# Designing a nanobody against a helix-turn-helix protein

A histidine at the end of a helix, with a phenylalanine in the loop just beyond it, marks the site considered here. The target is a helix-turn-helix domain-containing protein from Enterobacteriaceae, and the binder is a nanobody. All structures and outcomes come from computation, with nothing measured in the laboratory.

Target sequence: MQSPLRNVRKAHGFTLQHVAAGVQVNPATLSRIERLEQVPSIDLAERLANFFKGEISEMQILYRVEKRRWSIAMQ

Starting nanobody: QVQLQESGGGLVQSGGSLRLSCAASRNISSLKSVGWYRQAPGNQRELVASITNDGTTNYVDSVKGRFTISRDIAENTVYLQMNSLNPEDTAVYYCKGIELRGPSYDAYWGKGTQVTVSS

Predicted complex (target, then binder):
Amino acid sequence: MQSPLRNVRKAHGFTLQHVAAGVQVNPATLSRIERLEQVPSIDLAERLANFFKGEISEMQILYRVEKRRWSIAMQ
Amino acid sequence: QVQLQESGGGLVQSGGSLRLSCAASRNISSLKSVGWYRQAPGNQRELVASITNDGTTNYVDSVKGRFTISRDIAENTVYLQMNSLNPEDTAVYYCKGIELRGPSYDAYWGKGTQVTVSS
Repeated sequence: MQSPLRNVRKAHGFTLQHVAAGVQVNPATLSRIERLEQVPSIDLAERLANFFKGEISEMQILYRVEKRRWSIAMQ
Repeated sequence: QVQLQESGGGLVQSGGSLRLSCAASRNISSLKSVGWYRQAPGNQRELVASITNDGTTNYVDSVKGRFTISRDIAENTVYLQMNSLNPEDTAVYYCKGIELRGPSYDAYWGKGTQVTVSS
């Protein structure tokens, strides 16, 4: 199961480097955020949501969805 | 600008099949990706499947093994073959094209085609 951010990125065909450049963040940082190993700042979450034109919300990006809670909300 | 036109929707019984088509107004190889999304009443529009310009496909778990996305570059058309349909697949299906624009991108949407699966 992949994070919603990674799913949206892959569906658009974008690399980590492309998205990272678009939101002005280190690609390694974006990788950790996608893998739920790092929580982005509120500002970065907003830039990511705006980059994807609202297809993924700030809430989905900021909210560290535990497996149980995420499955209930997203499934 | 890219114009996208969906077709192939309709009414089908549970267990049936439909093939959706998304015809593009220009070369689909120039698009970064083409995807199918669906929206059921009361829900937000959600990804179903996508195909990138290098041919890589992506599917959400709920349709894996039942739906197949493909393309015909010569016809400028992307297809969604939907098998083993069930009533939960009932939705308006939209085609979306992505075109890179500098550090960002443009998204183009079709008008949608209704798929209704009866029990």

Residues are numbered sequentially along each chain, without an antibody numbering scheme. Initially, target H12 meets the binder's S33 in CDR1 and its K96, I98 and Y105 in CDR3, while target F14 lies against binder K32, I98, L100 and Y105. Each trial mutates the best design so far, called the parent sequence, and is compared with it.

## Trial 1: Y105F

Y105F, in CDR3, is predicted to boost binding. Removing the hydroxyl gives up a hydrogen bond to the backbone of target F51. The ring still rests against target H12, F14 and K53, and trades F51 for F52. Binder P103 also gains a backbone hydrogen bond to target H18. The ring's packing apparently matters more than the hydroxyl, and F105 is carried forward.

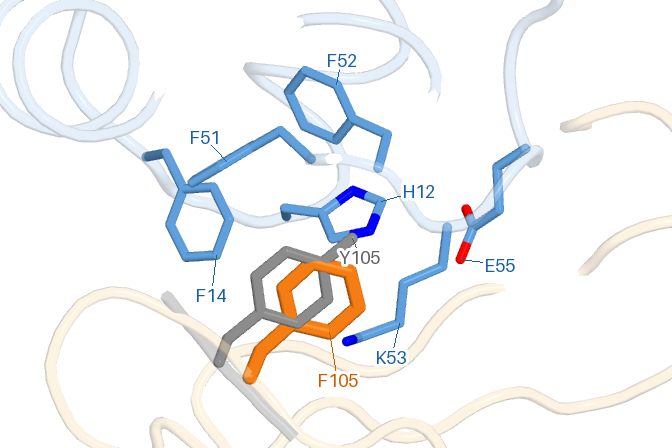
Y105F beside target H12, F14, F51, F52 and K53, with the old side chain gray, the new one orange and target residues blue. The close-ups each come from a single predicted structure, whose polar contacts are dashed; the text follows the consensus of the predictions, so the two can differ.

## Trial 2: F105Y and A107D

Pairing F105Y with A107D in CDR3 leaves predicted binding about the same. Tyrosine recovers its hydrogen bond to target F51. Where alanine had no stable contact, D107 forms a salt bridge with target K53 but also approaches the negatively charged target E55, so attraction and repulsion may cancel. The parent sequence stays.

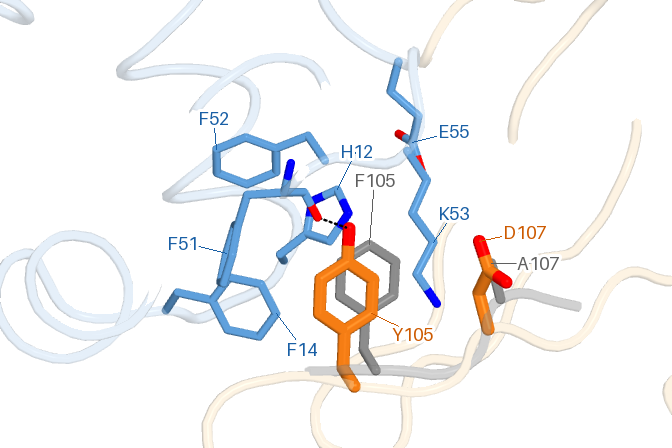
F105Y and A107D with target H12, F14, F51, K53 and E55.

## Trial 3: N58A and F105L

With N58A in CDR2 and F105L in CDR3, predicted binding is much weaker. N58 only grazes target K10 and A11, whereas F105 is well packed, making loss of the ring the likelier cause. The variant cannot be placed reliably on the target, however, so its contacts are unknown.

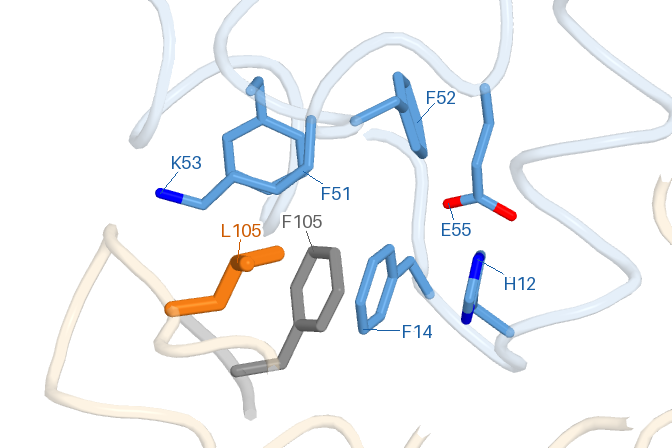
F105L with target H12, F14, F51, F52 and K53.

## Trial 4: N58Q and I98T

The combination of N58Q and I98T ranks lower. The longer Q58 hydrogen bonds to target N7 and leans on K10, while T98, in CDR3, still meets target H12. Replacing isoleucine with a smaller, more polar residue may cost more than glutamine adds, although the two effects are not separated.

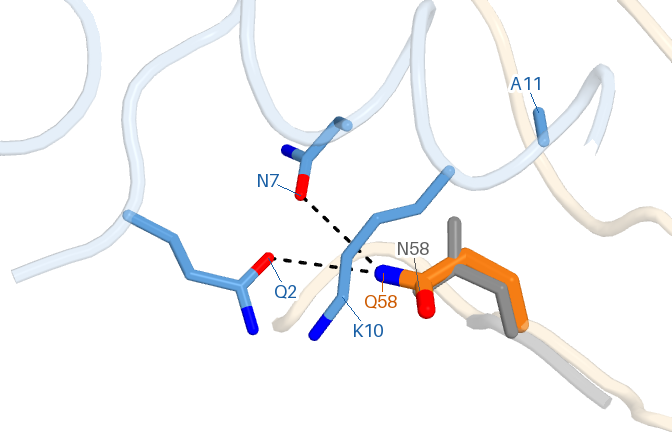
N58Q near target Q2, N7, K10 and A11.

## Trial 5: G102S and F105Y

Together, the CDR3 mutations G102S and F105Y are predicted to be tolerated, with no clear gain. Serine, like glycine, only brushes target H18. Tyrosine again bonds to the backbone of target F51, while the bond from binder P103 to target H18 disappears. These exchanges may balance, and neither mutation is kept.

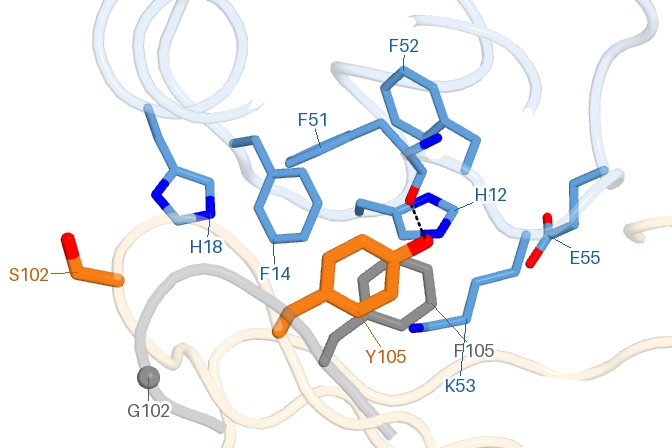
F105Y and G102S with target H12, F14, H18, F51 and K53.

## Trial 6: S33Y and S104R

Introducing S33Y in CDR1 and S104R in CDR3 is predicted to diminish binding sharply, and no dependable complex emerges. In the parent sequence, the small S33 sits against target H12 and bonds to the backbone of A11, so tyrosine may not fit. Arginine could also be repelled by target K53, which S104 skims. Either mutation could be responsible.

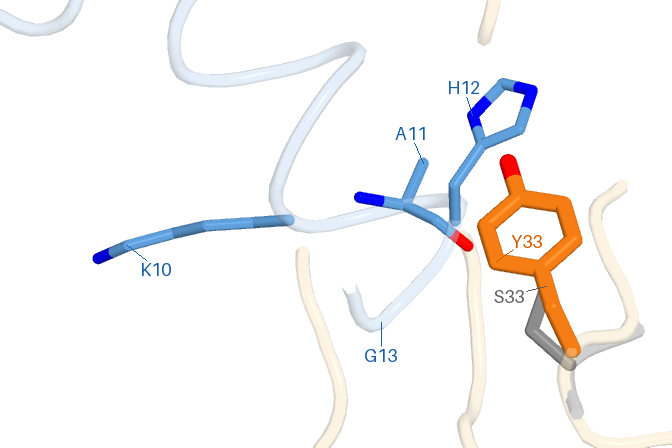
S33Y, overlaid on the parent sequence's pose, with target K10, A11, H12 and G13.

## Trial 7: N58T

N58T makes little difference to the ranking and is not retained. Threonine stays at the fringe of target K10 and A11, much as asparagine does, and just reaches N7. With such light contact, this CDR2 position seems to accept either small polar side chain.

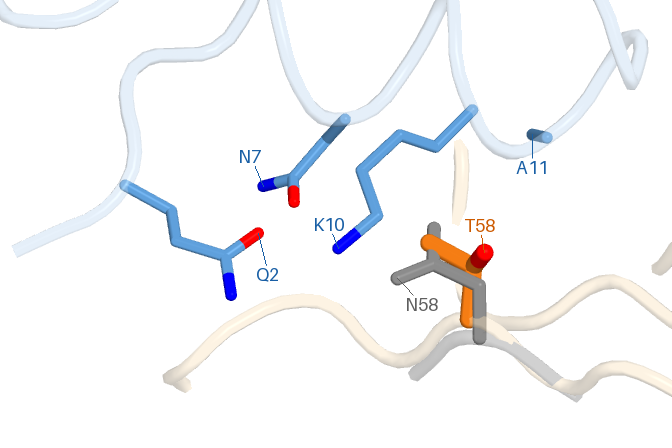
N58T near target Q2, N7, K10 and A11.

## Trial 8: S33Q and F105V

The variant carrying S33Q and F105V ranks far lower and has no trustworthy binding orientation. Both original residues touch target H12. Glutamine may crowd the space that serine occupies, and valine probably cannot cover the surface spanned by a phenyl ring, but their shares of the loss are unknown.

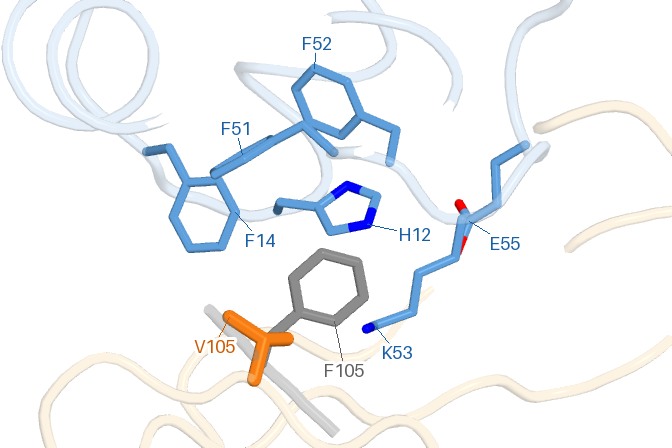
F105V, overlaid on the parent sequence's pose, with target H12, F14, F51, F52 and K53.

## Trial 9: S33N

With S33N, the nanobody is predicted to bind more tightly. Asparagine stays against target H12 but loses serine's hydrogen bond to the backbone of target A11, which binder S50 now engages. Binder I98 gains contact with target F14, and F105 with target F51, while a few other contacts lapse. The slightly larger side chain may seat the surrounding interface better. N33 joins F105 in the parent sequence.

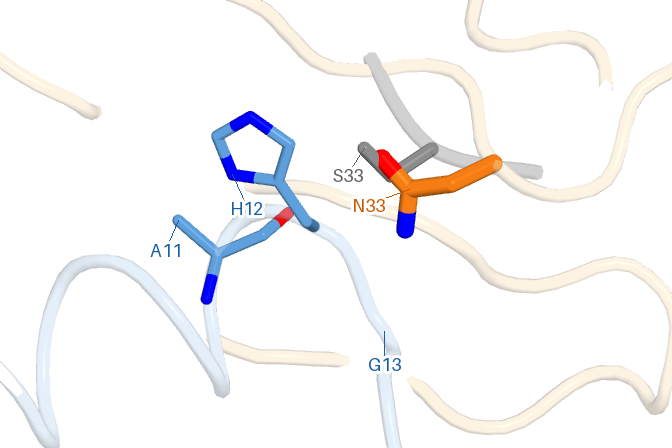
S33N beside target A11, H12 and G13.

## Trial 10: T52N and I98Q

T52N in CDR2, combined with I98Q in CDR3, is predicted to be severely damaging. Position 52 remains marginal to the interface. Q98 gains a hydrogen bond to the backbone of target H12 but lacks isoleucine's contact with target F14. As in trial 4, a polar residue at 98 accompanies a decline, suggesting a preference for hydrophobic packing without isolating it.

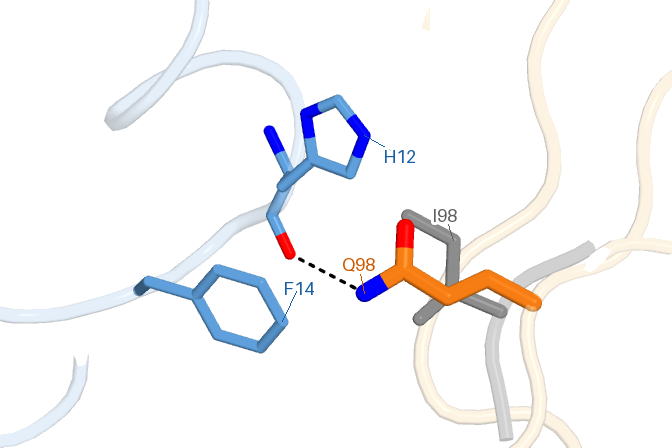
I98Q beside target H12 and F14.

## Trial 11: L100F

The CDR3 mutation L100F makes predicted binding far weaker. Leucine nestles against target F14, and the bulkier, more rigid phenylalanine may not fit the same space, although no reliable model of the complex is available to check this. An aromatic target residue does not necessarily call for an aromatic partner.

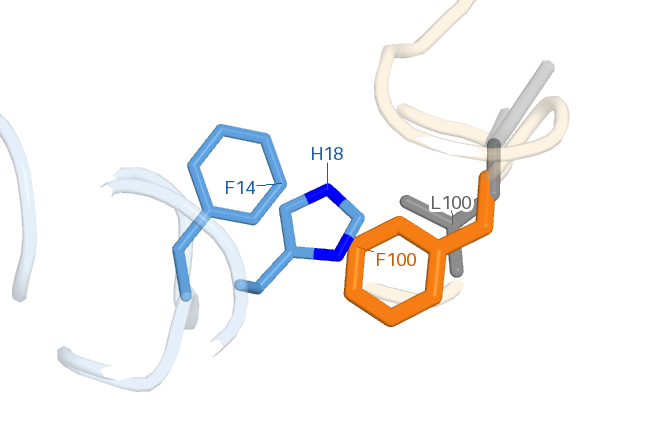
L100F with target F14 and H18.

## Trial 12: N33Q and G102S

N33Q with G102S ranks much lower. Q33 keeps contact with target H12 and adds a hydrogen bond to the backbone of A11, while position 102 loses its faint touch on target H18. These contacts do not explain the drop. Because G102S belongs to a tolerated pair in trial 5, suspicion falls on glutamine's extra length.

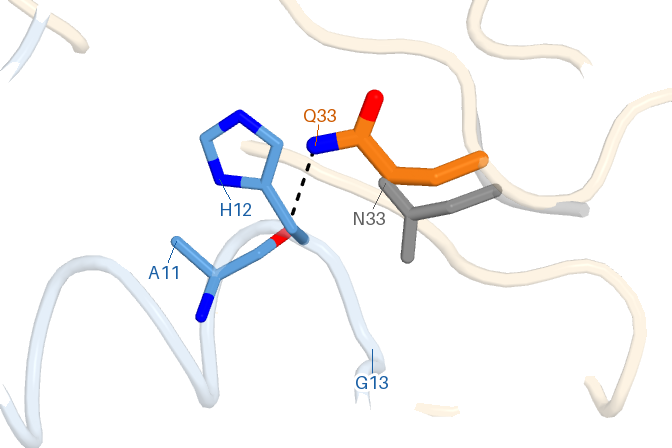
N33Q beside target A11, H12 and G13.

## Trial 13: F105D

F105D is predicted to diminish binding greatly, leaving no convincing placement on the target. The parent sequence's ring lies among target H12, F14, F51, F52 and K53. Aspartate is short and costly to remove from water, so it probably suits this largely aromatic patch poorly, even with a lysine nearby.

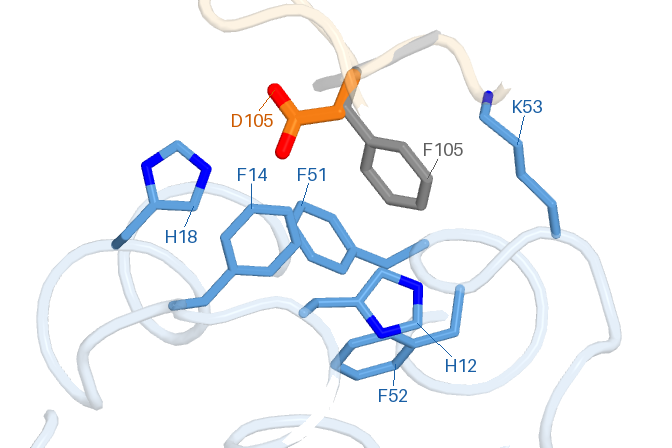
F105D, overlaid on the parent sequence's pose, with target H12, F14, F51, F52 and K53.

## Trial 14: S50N and P103Y

A nanobody with S50N in CDR2 and P103Y in CDR3 is predicted to bind much more weakly. N50 preserves the hydrogen bond to the backbone of target A11, and Y103 replaces proline's glancing contacts with packing against target A21. Binder N33, however, loses its packing with target H12. The larger residue at 50 may disturb that region, though the pair leaves the cause open.

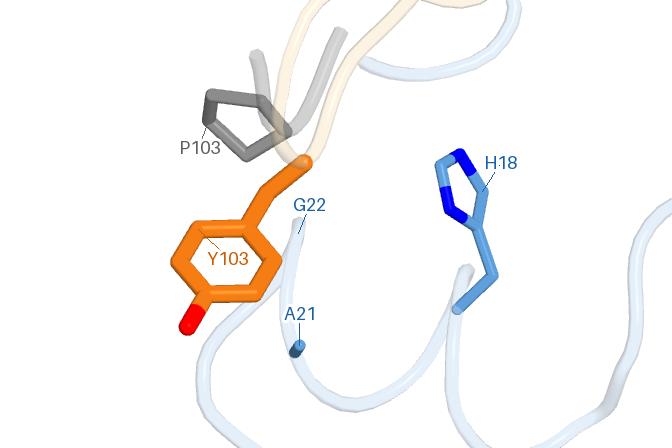
P103Y near target H18, A21 and G22.

## Trial 15: P103V and F105Y

Predicted binding is essentially unchanged by P103V and F105Y. Valine settles on target G22, which proline hardly reaches. Tyrosine once more gains the hydrogen bond to target F51 and gives up contact with F52. Either ring appears acceptable at 105, and the parent sequence stands.

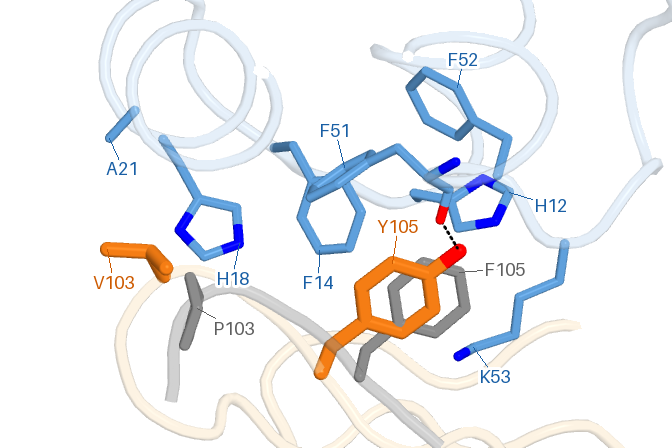
F105Y and P103V with target H12, F14, H18, A21, F51 and F52.

## Trial 16: N33A

N33A ranks lower than the parent sequence. Alanine still touches target H12, but two contacts that arrive with asparagine vanish: binder I98 with target F14, and binder F105 with target F51. This supports the idea that position 33 influences how CDR3 sits.

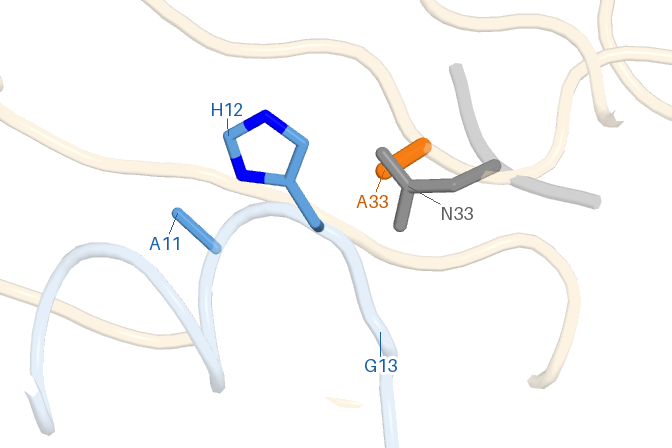
N33A beside target A11, H12 and G13.

## Trial 17: K32F and P103Y

K32F in CDR1, together with P103Y, is predicted to be advantageous. Where lysine lies against target F14, phenylalanine covers both G13 and F14. Y103 rests on target A21 and uses its backbone to hydrogen bond to target H18. Binder N33 gains a bond to the backbone of target H12, although binder I98 leaves target F14.

The two rings plausibly broaden the packed surface, but neither can be credited alone. The contrast with trial 14 suggests that P103Y is not harmful in itself. Both mutations enter the parent sequence.

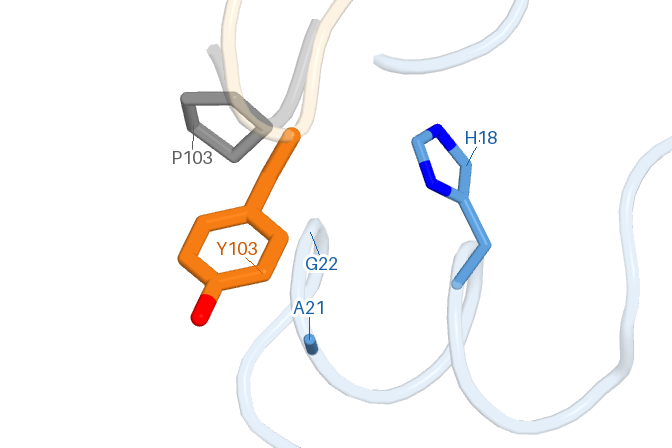
P103Y with target H18, A21 and G22.

## Trial 18: S104R

On its own, S104R makes predicted binding much weaker. Serine lightly touches target H18, F51 and K53, whereas arginine finds no lasting partner. The nanobody shifts, losing the bond from N33 to target H12 and the contact of N58 with target K10. Bulk, or positive charge near target K53, may be responsible. This mutation could also account for trial 6, leaving the effect of S33Y unresolved.

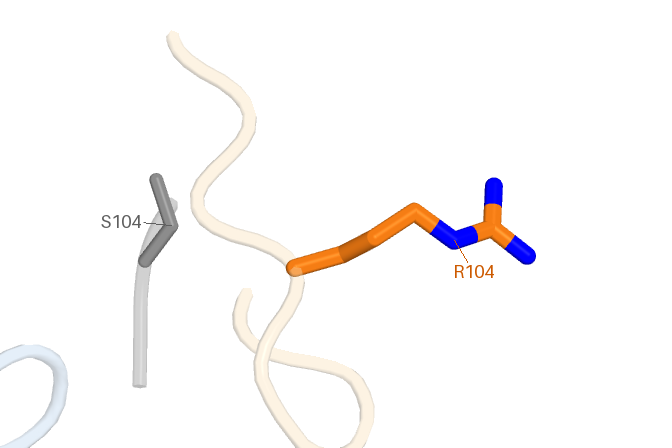
S104R, with the previous binder superimposed on the new pose.

## Trial 19: F105L

F105L alone is predicted to be highly damaging, and the variant has no reliable bound arrangement. Leucine is hydrophobic but probably cannot reproduce the flat ring's reach across target H12, F14, F51, F52 and K53. This strengthens the interpretation of trial 3, and F105 remains.

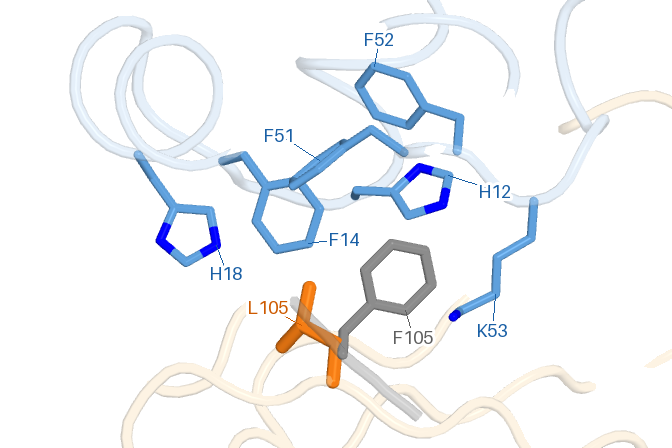
F105L, overlaid on the parent sequence's pose, with target H12, F14, F51, F52 and K53.

## What the target wants from a binder

The best design overall comes from trial 17 and carries K32F, S33N, P103Y and Y105F. It ranks far higher than the starting nanobody, and its interface is predicted with moderate confidence.

Final sequence: QVQLQESGGGLVQSGGSLRLSCAASRNISSLFNVGWYRQAPGNQRELVASITNDGTTNYVDSVKGRFTISRDIAENTVYLQMNSLNPEDTAVYYCKGIELRGYSFDAYWGKGTQVTVSS

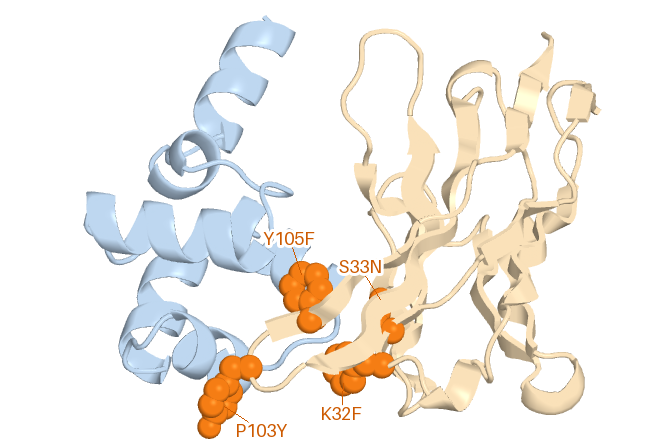
The whole final complex, with the target pale blue, the binder pale orange and side chains that differ from the start as orange spheres.

Most clearly, the predictions favor an aromatic ring at binder position 105, facing target H12, F14, F51, F52 and K53. Phenylalanine leads in the direct comparison, and tyrosine is tolerated. Around target H12, they favor asparagine at 33 and, less certainly, isoleucine at 98. Leucine suits position 100 against target F14, and aromatic residues at 32 and 103 are favored as a pair, reaching target G13, F14 and A21.

Binder K96 supplies a hydrogen bond to target H12 and a salt bridge to target E55, though no substitution tests it. Binder S50 bonds to the backbone of target A11, while position 58 accepts asparagine or threonine.

The predictions argue against leucine or aspartate at 105, phenylalanine at 100, arginine at 104 and alanine at 33. On the less direct evidence of paired mutations, they also discourage glutamine at 33, polar residues at 98 and asparagine at 50.